Designing a minibinder against an OmpR family regulator

The target is a DNA-binding response regulator of the OmpR family from Micromonosporaceae, possibly a single domain of it.

Target sequence: MNATANAPVVLIAEDDEDIRDLIAWKLEVAGFRTLHAGNGRTAVELAAEHQPDAAVLDITMPVMDGLEVCQNLRSERGTATIPVLMLSARVNESDIESGFGAGADDYLTKPFHPQELLRRLEGLLSASAG

Starting binder sequence: QEEELEEEFERDAEEFEKYLRRKARRKIRRRREEGEDEEDVEKRVSRAIERIMRKFQKLGQAWMAERARKEEELRLLQQ

Predicted structure:
């Protein structure tokens, strides 16, 4: 992907600024533009305003967690089809089911490999385009 | 394989640190223009970058440990 004005835009919702910067860096080097949210309310607002091409949502965030964010995105026509990659600290089946029940398209556990996150996100964007 | 994944983490670490230092140059320039002592700003920024890089390295170590744990679990289940 080329880093141009038409580059795909990815919303990153993660309350840990250092992890948010890491994800942003990895995606920007790959040619994406990024939007940054430190909590779930900001994530919903940015998604509604900018309608990004995909979202990476950490489940655990203050104010509004990533499951609530995903539910909010799915409830609004302008954001309902945004592909969502969910990040979770837990790998148990119940947390994964909750993410998909809220409408997430894919799920990645922490700790994560930055290249793995990129690969999954690219897969979501490719499937959405097709 | 395992060596390729470790090499990816190290390459990412080098490139991520370069990225952080580029952002830092803009921040140092701005704060110096605001009248802050350049040496004090540089020390705070350097410590922040070191902290972030330690966190990234711990992420890599934790990821490798978790993968090794899962591989061992699978191996035991296949016995």
């Amino acid at each position: 992907m080329n880093a141009t004005a038409n580059a795909p835009v990815v919303l990153i919702a993660e309350d840990d600024e250092d992890i948010r910067d890491l994800i942003a860096w990895k995606l920007e080097v790959a040619g994406f533009r990024t939007l940054h949210a430190g909590n779930g309310r900001t994530a919903v607002e940015l998604a509604a305003e900018h309608q990004p091409d995909a979202a990476v949502l950490d489940i655990t965030m203050p104010v509004m967690d990533g499951l609530e964010v995903c539910q909010n995105l799915r409830s609004e026509r302008g954001t309902a089809t945004i592909p969502v990659l969910m990040l979770s600290a837990r790998v148990n089946e119940s947390d994964i089911e909750s993410g998909f029940g809220a409408g997430a398209d894919d799920y990645l556990t922490k700790p994560f490999h930055p290249q793995e996150l990129l690969r999954r996100l690219e897969g979501l964007l490719s499937a959405s385009a097709g | 394989q395992e060596e390729e994944l470790e090499e990816e983490f190290e390459r990412d670490a080098e490139e991520f640190e370069k990225y952080l230092r580029r952002k830092a140059r803009r921040k140092i320039r701005r704060r110096r223009e605001e009248g802050e002592d350049e040496e004090d700003v540089e020390k705070r920024v350097s410590r922040a970058i070191e902290r972030i890089m330690r966190k990234f390295q711990k992420l890599g170590q934790a990821w490798m440990a978790e993968r090794a744990r899962k591989e061992e679990e699978l191996r035991l289940l296949q016995q």

All structures and outcomes described here are computed predictions, and none has been checked at the bench.

Round 1 puts F16Y on the binder's first helix and R51F and W63K on its second, and the result ranks worse than the starting design, our initial template. Y16 still lies against the target's L22 and W25 and hydrogen-bonds to D21. However, F51 gives up the salt bridge to target D18, and K63 only grazes the P111–H113 loop that tryptophan covered. Either loss could outweigh the new bond.

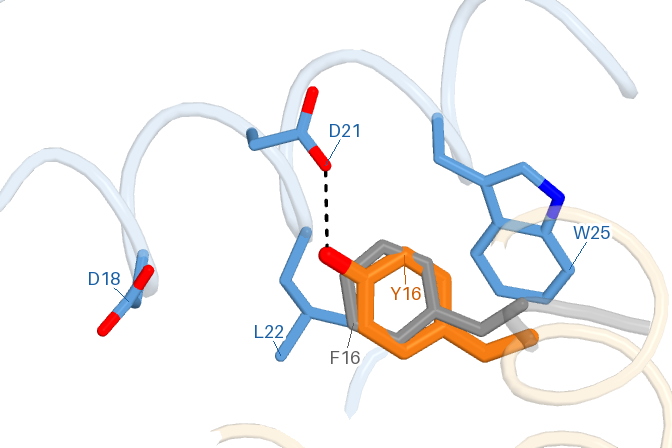
F16Y beside target D18, D21, L22 and W25, with the old side chain in gray, the new one in orange and target residues in blue. These views use one predicted model apiece and draw its polar contacts as dashes; some don't hold up in repeat predictions, and the text doesn't count them.

Round 2 pairs E8K with F16S, and predicted binding is far weaker. In the template, E8 rests against target H113 and Q115, while F16 spans D21, L22 and W25 on a target helix. The mutant cannot be placed reliably. Replacing a large ring with serine plausibly leaves a hollow, though the charge reversal may also contribute.

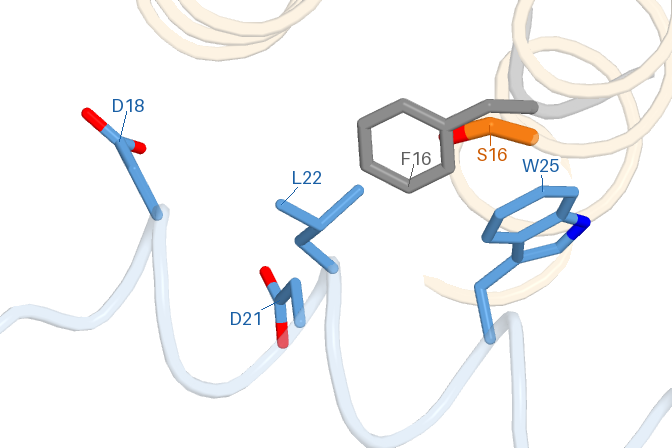
F16S with target D18, D21, L22 and W25.

With E8P, F9R and Y19M in round 3, computed binding drops steeply, and no dependable binding mode emerges. Proline probably distorts the first helix, arginine puts a charge where F9 met target H113 and P114, and methionine removes an aromatic partner of target W25. Their effects cannot be separated.

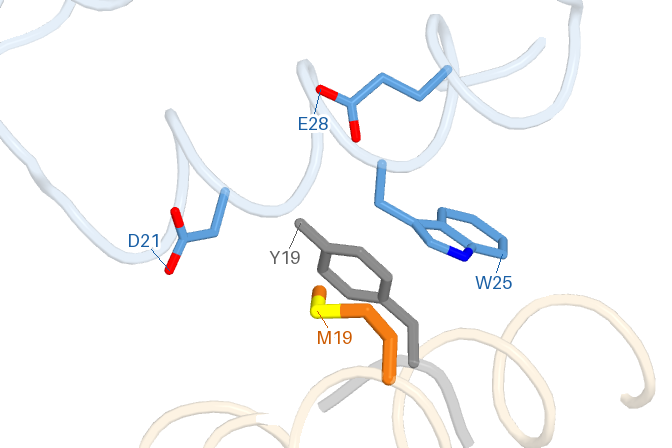
Y19M with target D21, W25 and E28.

Round 4 tests L59K alone, which underperforms in silico. Leucine on the second helix sat against target P111, whereas lysine only brushes it and I19. The binder's A62 also loses its packing with P111, as does K55 with target D18. A charged side chain seems poorly suited to this nonpolar patch.

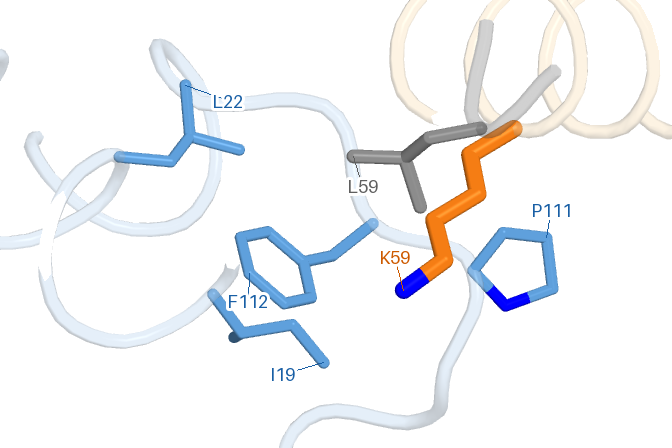
L59K among target I19, L22, P111 and F112.

Round 5 combines E8L, Y19L and K55R and ranks far worse. The modelled complex is too uncertain to interpret, but the template shows what is at stake: E8 against target H113 and Q115, Y19 against W25, and K55 bridging the target's D16 and D18. Arginine keeps the charge but changes its shape and reach, and either leucine could equally be responsible.

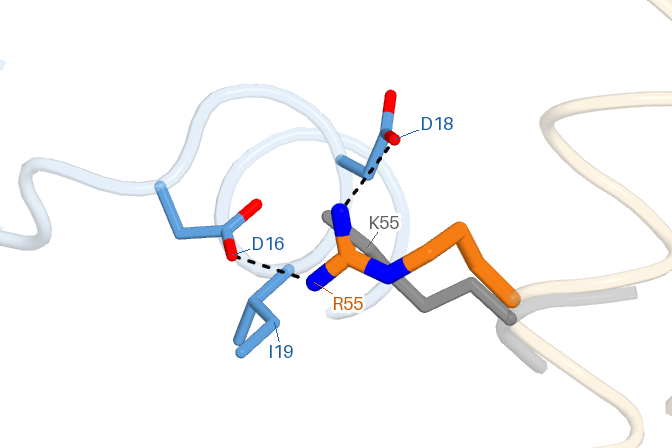
K55R near target D16, D18 and I19.

In round 6, D12K and K70R make predicted binding much weaker, leaving no trustworthy placement. Binder D12 had touched target W25 and formed a salt bridge with K26, so a lysine here would face another positive charge. That repulsion is the likelier cause, since K70 had no persistent contact with the target.

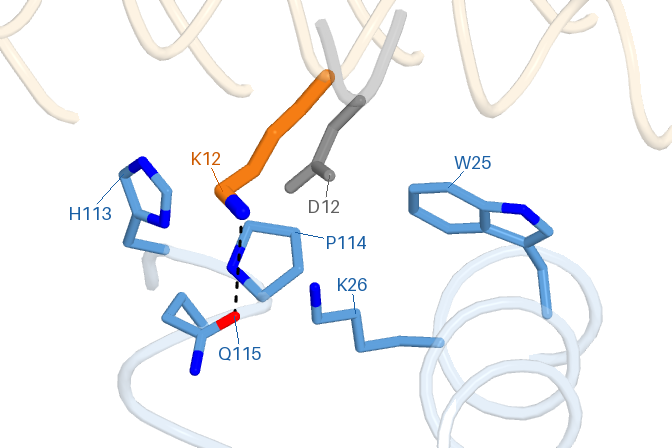
D12K with target W25, K26, H113, P114 and Q115.

F56W is the only mutation in round 7, and computed binding goes down. On the second helix, F56 contacts target L22 and P114, and tryptophan keeps both while also reaching W25. The contacts do not explain the decline, although the bulkier ring may fit less comfortably.

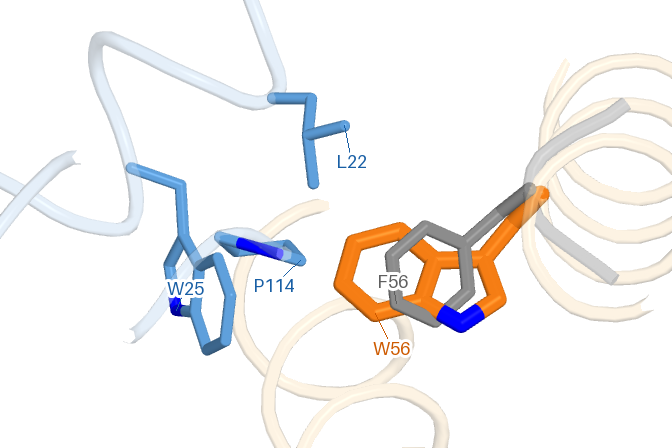
F56W with target L22, W25 and P114.

Round 8 introduces W63Y, which outperforms the template in silico and is carried forward. Tyrosine covers the same target loop residues as tryptophan, P111, F112 and H113. Elsewhere, binder E8 gains a hydrogen bond to H113, while L59 loosens from P111. Perhaps the smaller ring lets the helices settle more favorably while still offering the loop a flat aromatic face, which the lysine of round 1 lacked.

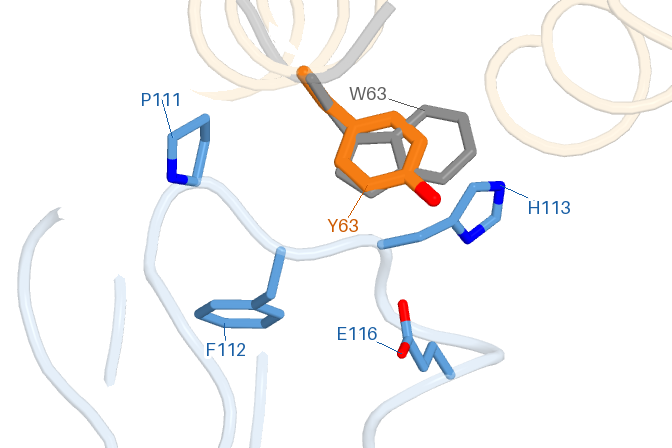
W63Y beside target P111, F112, H113 and E116.

Adding E15M, F16V and I52N in round 9 gives a design that ranks far worse than the new template. Its position on the target is unresolved. Previously E15 and F16 both leaned on target W25, and I52 on D18. Valine is short and poorly suited to helices, so I suspect the loss of F16 most, without excluding the other mutations.

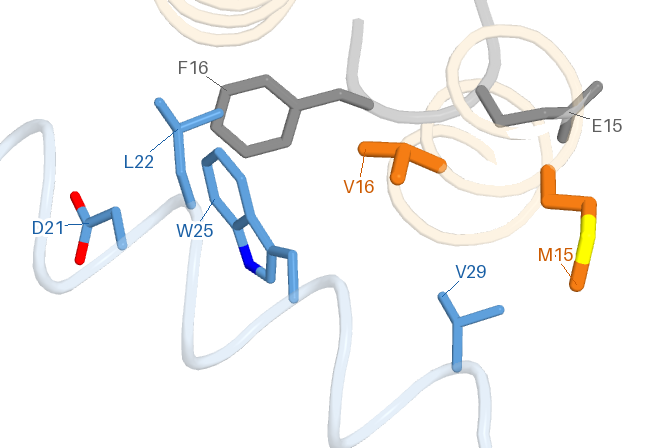
F16V and E15M with target D21, L22, W25 and V29.

Round 10 brings Y19W and L59M, and predicted binding is stronger, so both join the template. Y19 had touched target W25 and hydrogen-bonded to E28, whereas the broader indole spreads across D21, A24 and W25. L59 had been only skimming the surface, and methionine now settles against target L22, P111 and P114. It is flexible like the lysine of round 4, but uncharged. Both mutations appear to improve packing, and neither can take sole credit.

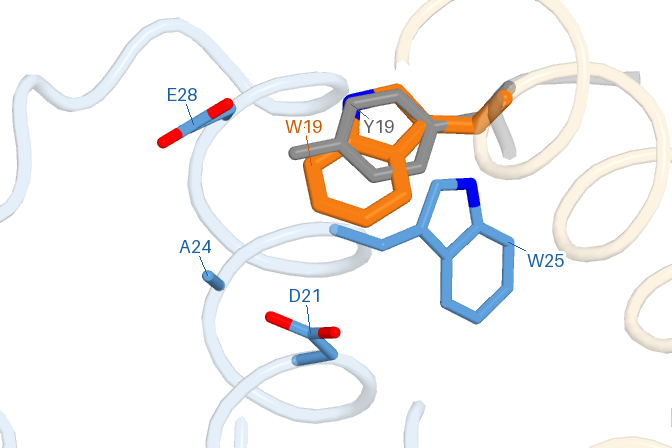
Y19W with target D21, A24, W25 and E28.

D12Y, W19F and K55H, in round 11, send computed binding sharply down. Y12 reaches target H113, P114 and Q115, hydrogen-bonding to the last, but forfeits the salt bridge to K26. F19 touches target W25 and E28 while leaving D21 and A24, and binder F56 slips off P114. H55 hydrogen-bonds to target D18 but, being mostly neutral, does not replace the salt bridges to D16 and D18. The new contacts apparently cannot compensate for the lost charge pairing and coverage.

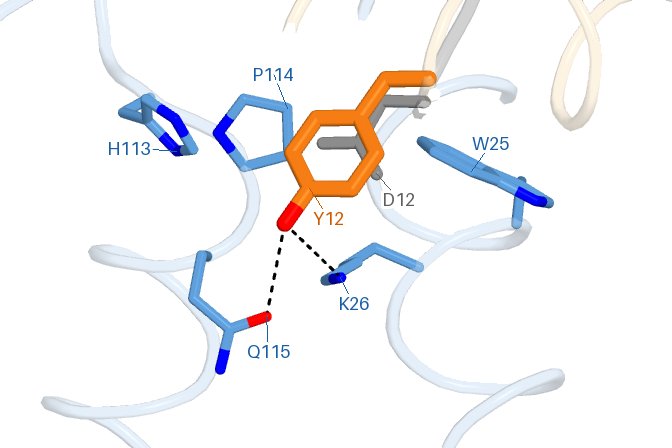
D12Y with target W25, K26, H113, P114 and Q115.

Round 12 makes E2L, I52A and G60M, and the design ranks better, becoming the template. Position 2 has no lasting target contact before or after. A52 still touches target D18, and M60 reaches P114 where glycine offered nothing. The binder's W19 gains a hydrogen bond to target E28, R51 a salt bridge to E17, and K55 packing against D16. In exchange, F9 and F56 leave P114, and D12 loses its bridge to target K26. Alanine may let the basic residues approach the acidic patch, and replacing glycine may steady the helix, but the contributions are not isolated.

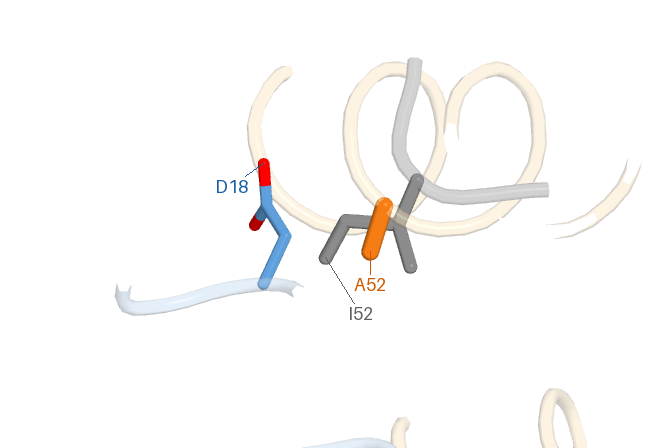
I52A next to target D18.

Round 13, with F9S, F16A and K55L, underperforms by a wide margin in silico. S9 hardly reaches target H113, and A16 keeps W25 but loses D21 and L22. L55 still lies against target D18 and I19, without any salt bridge. The binder's E8 and W19 also lose their hydrogen bonds. Stripping aromatic packing and charge pairing together seems to loosen much of the interface.

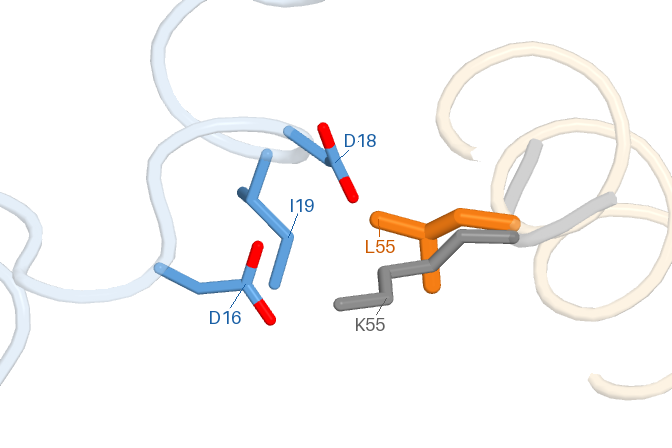
K55L near target D16, D18 and I19.

E15S in round 14 leaves predicted binding essentially unchanged, and the template keeps glutamate. Serine maintains the contact with target W25 and adds a hydrogen bond to it. This suggests that position 15 needs neither a long side chain nor a charge.

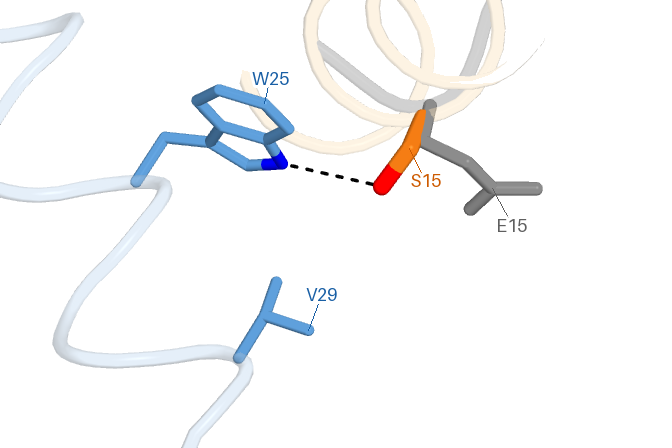
E15S with target W25 and V29.

Round 15 tries F9I, which ranks about level with the template and is not kept. Isoleucine meets target H113 as phenylalanine did. Binder M60 picks up H113, while E8 loses its hydrogen bond there and M59 leaves target L22. In this template, a nonpolar side chain without a ring appears sufficient.

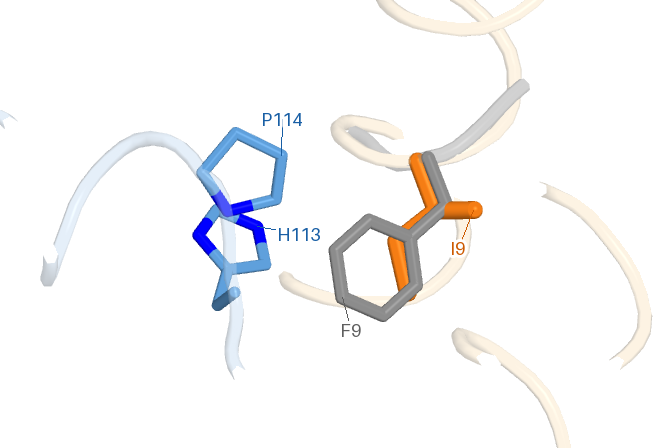
F9I with target H113 and P114.

With M60K in round 16, computed binding holds roughly steady, and the template stays as it is. Lysine abandons target P114, but binder F9 returns to it and D12 regains its bridge to target K26. Binder L5 makes a backbone hydrogen bond to H113 as E8 loses its own bond there. The M60 contact therefore looks replaceable, which cautions against crediting it with the gain in round 12.

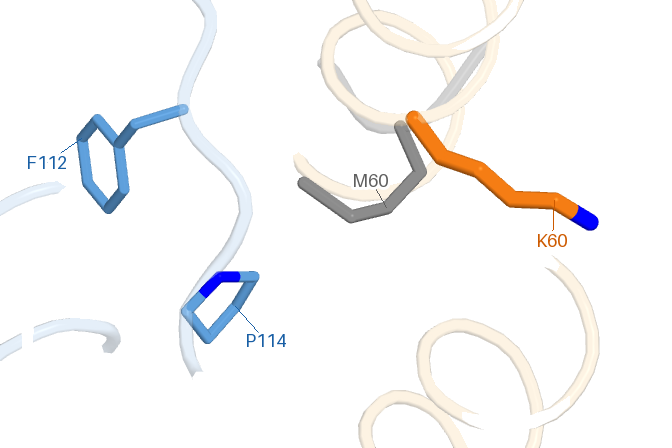
M60K with target F112 and P114.

The best design overall is that of round 12, carrying E2L, Y19W, I52A, L59M, G60M and W63Y. It ranks far better than the start, and its interface is predicted with confidence.

Final binder sequence: QLEELEEEFERDAEEFEKWLRRKARRKIRRRREEGEDEEDVEKRVSRAIERAMRKFQKMMQAYMAERARKEEELRLLQQ

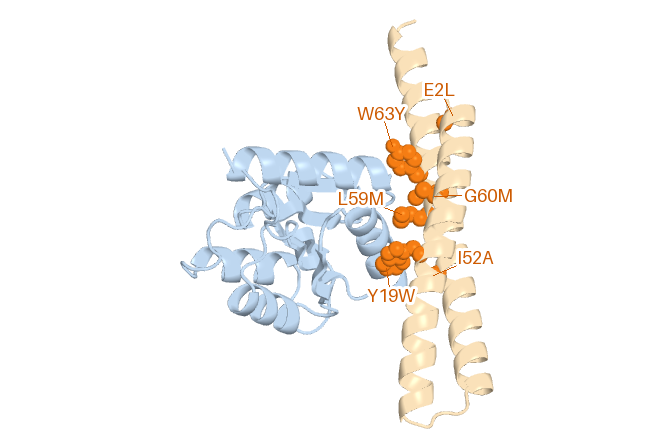
The final complex, with the target in pale blue, the binder in pale orange and side chains that differ from the start as orange spheres.

The predictions favor a binder that covers both the target helix around L22 and W25 and the neighboring P111–H113 loop. On the binder's first helix, that means aromatic rings at 16 and 19, with phenylalanine and tryptophan in the best design. On the second, they favor phenylalanine over tryptophan at 56, a nonpolar chain such as methionine at 59, and tyrosine at 63. Positive charges complement the target's acidic patch, with binder K55 pairing with D16 and D18, R51 with E17 and D18, and K23, never varied, with D21. Alanine suffices at 52, and positions 9, 15 and 60 each tolerate the single substitution tried.

The predictions argue directly against lysine at 59 and extra bulk at 56. They also disfavor shrinking F16, removing the charge at 51 or 55, placing lysine at 12 opposite target K26, and putting proline in the first helix, although those lessons come from combined mutations and are less certain.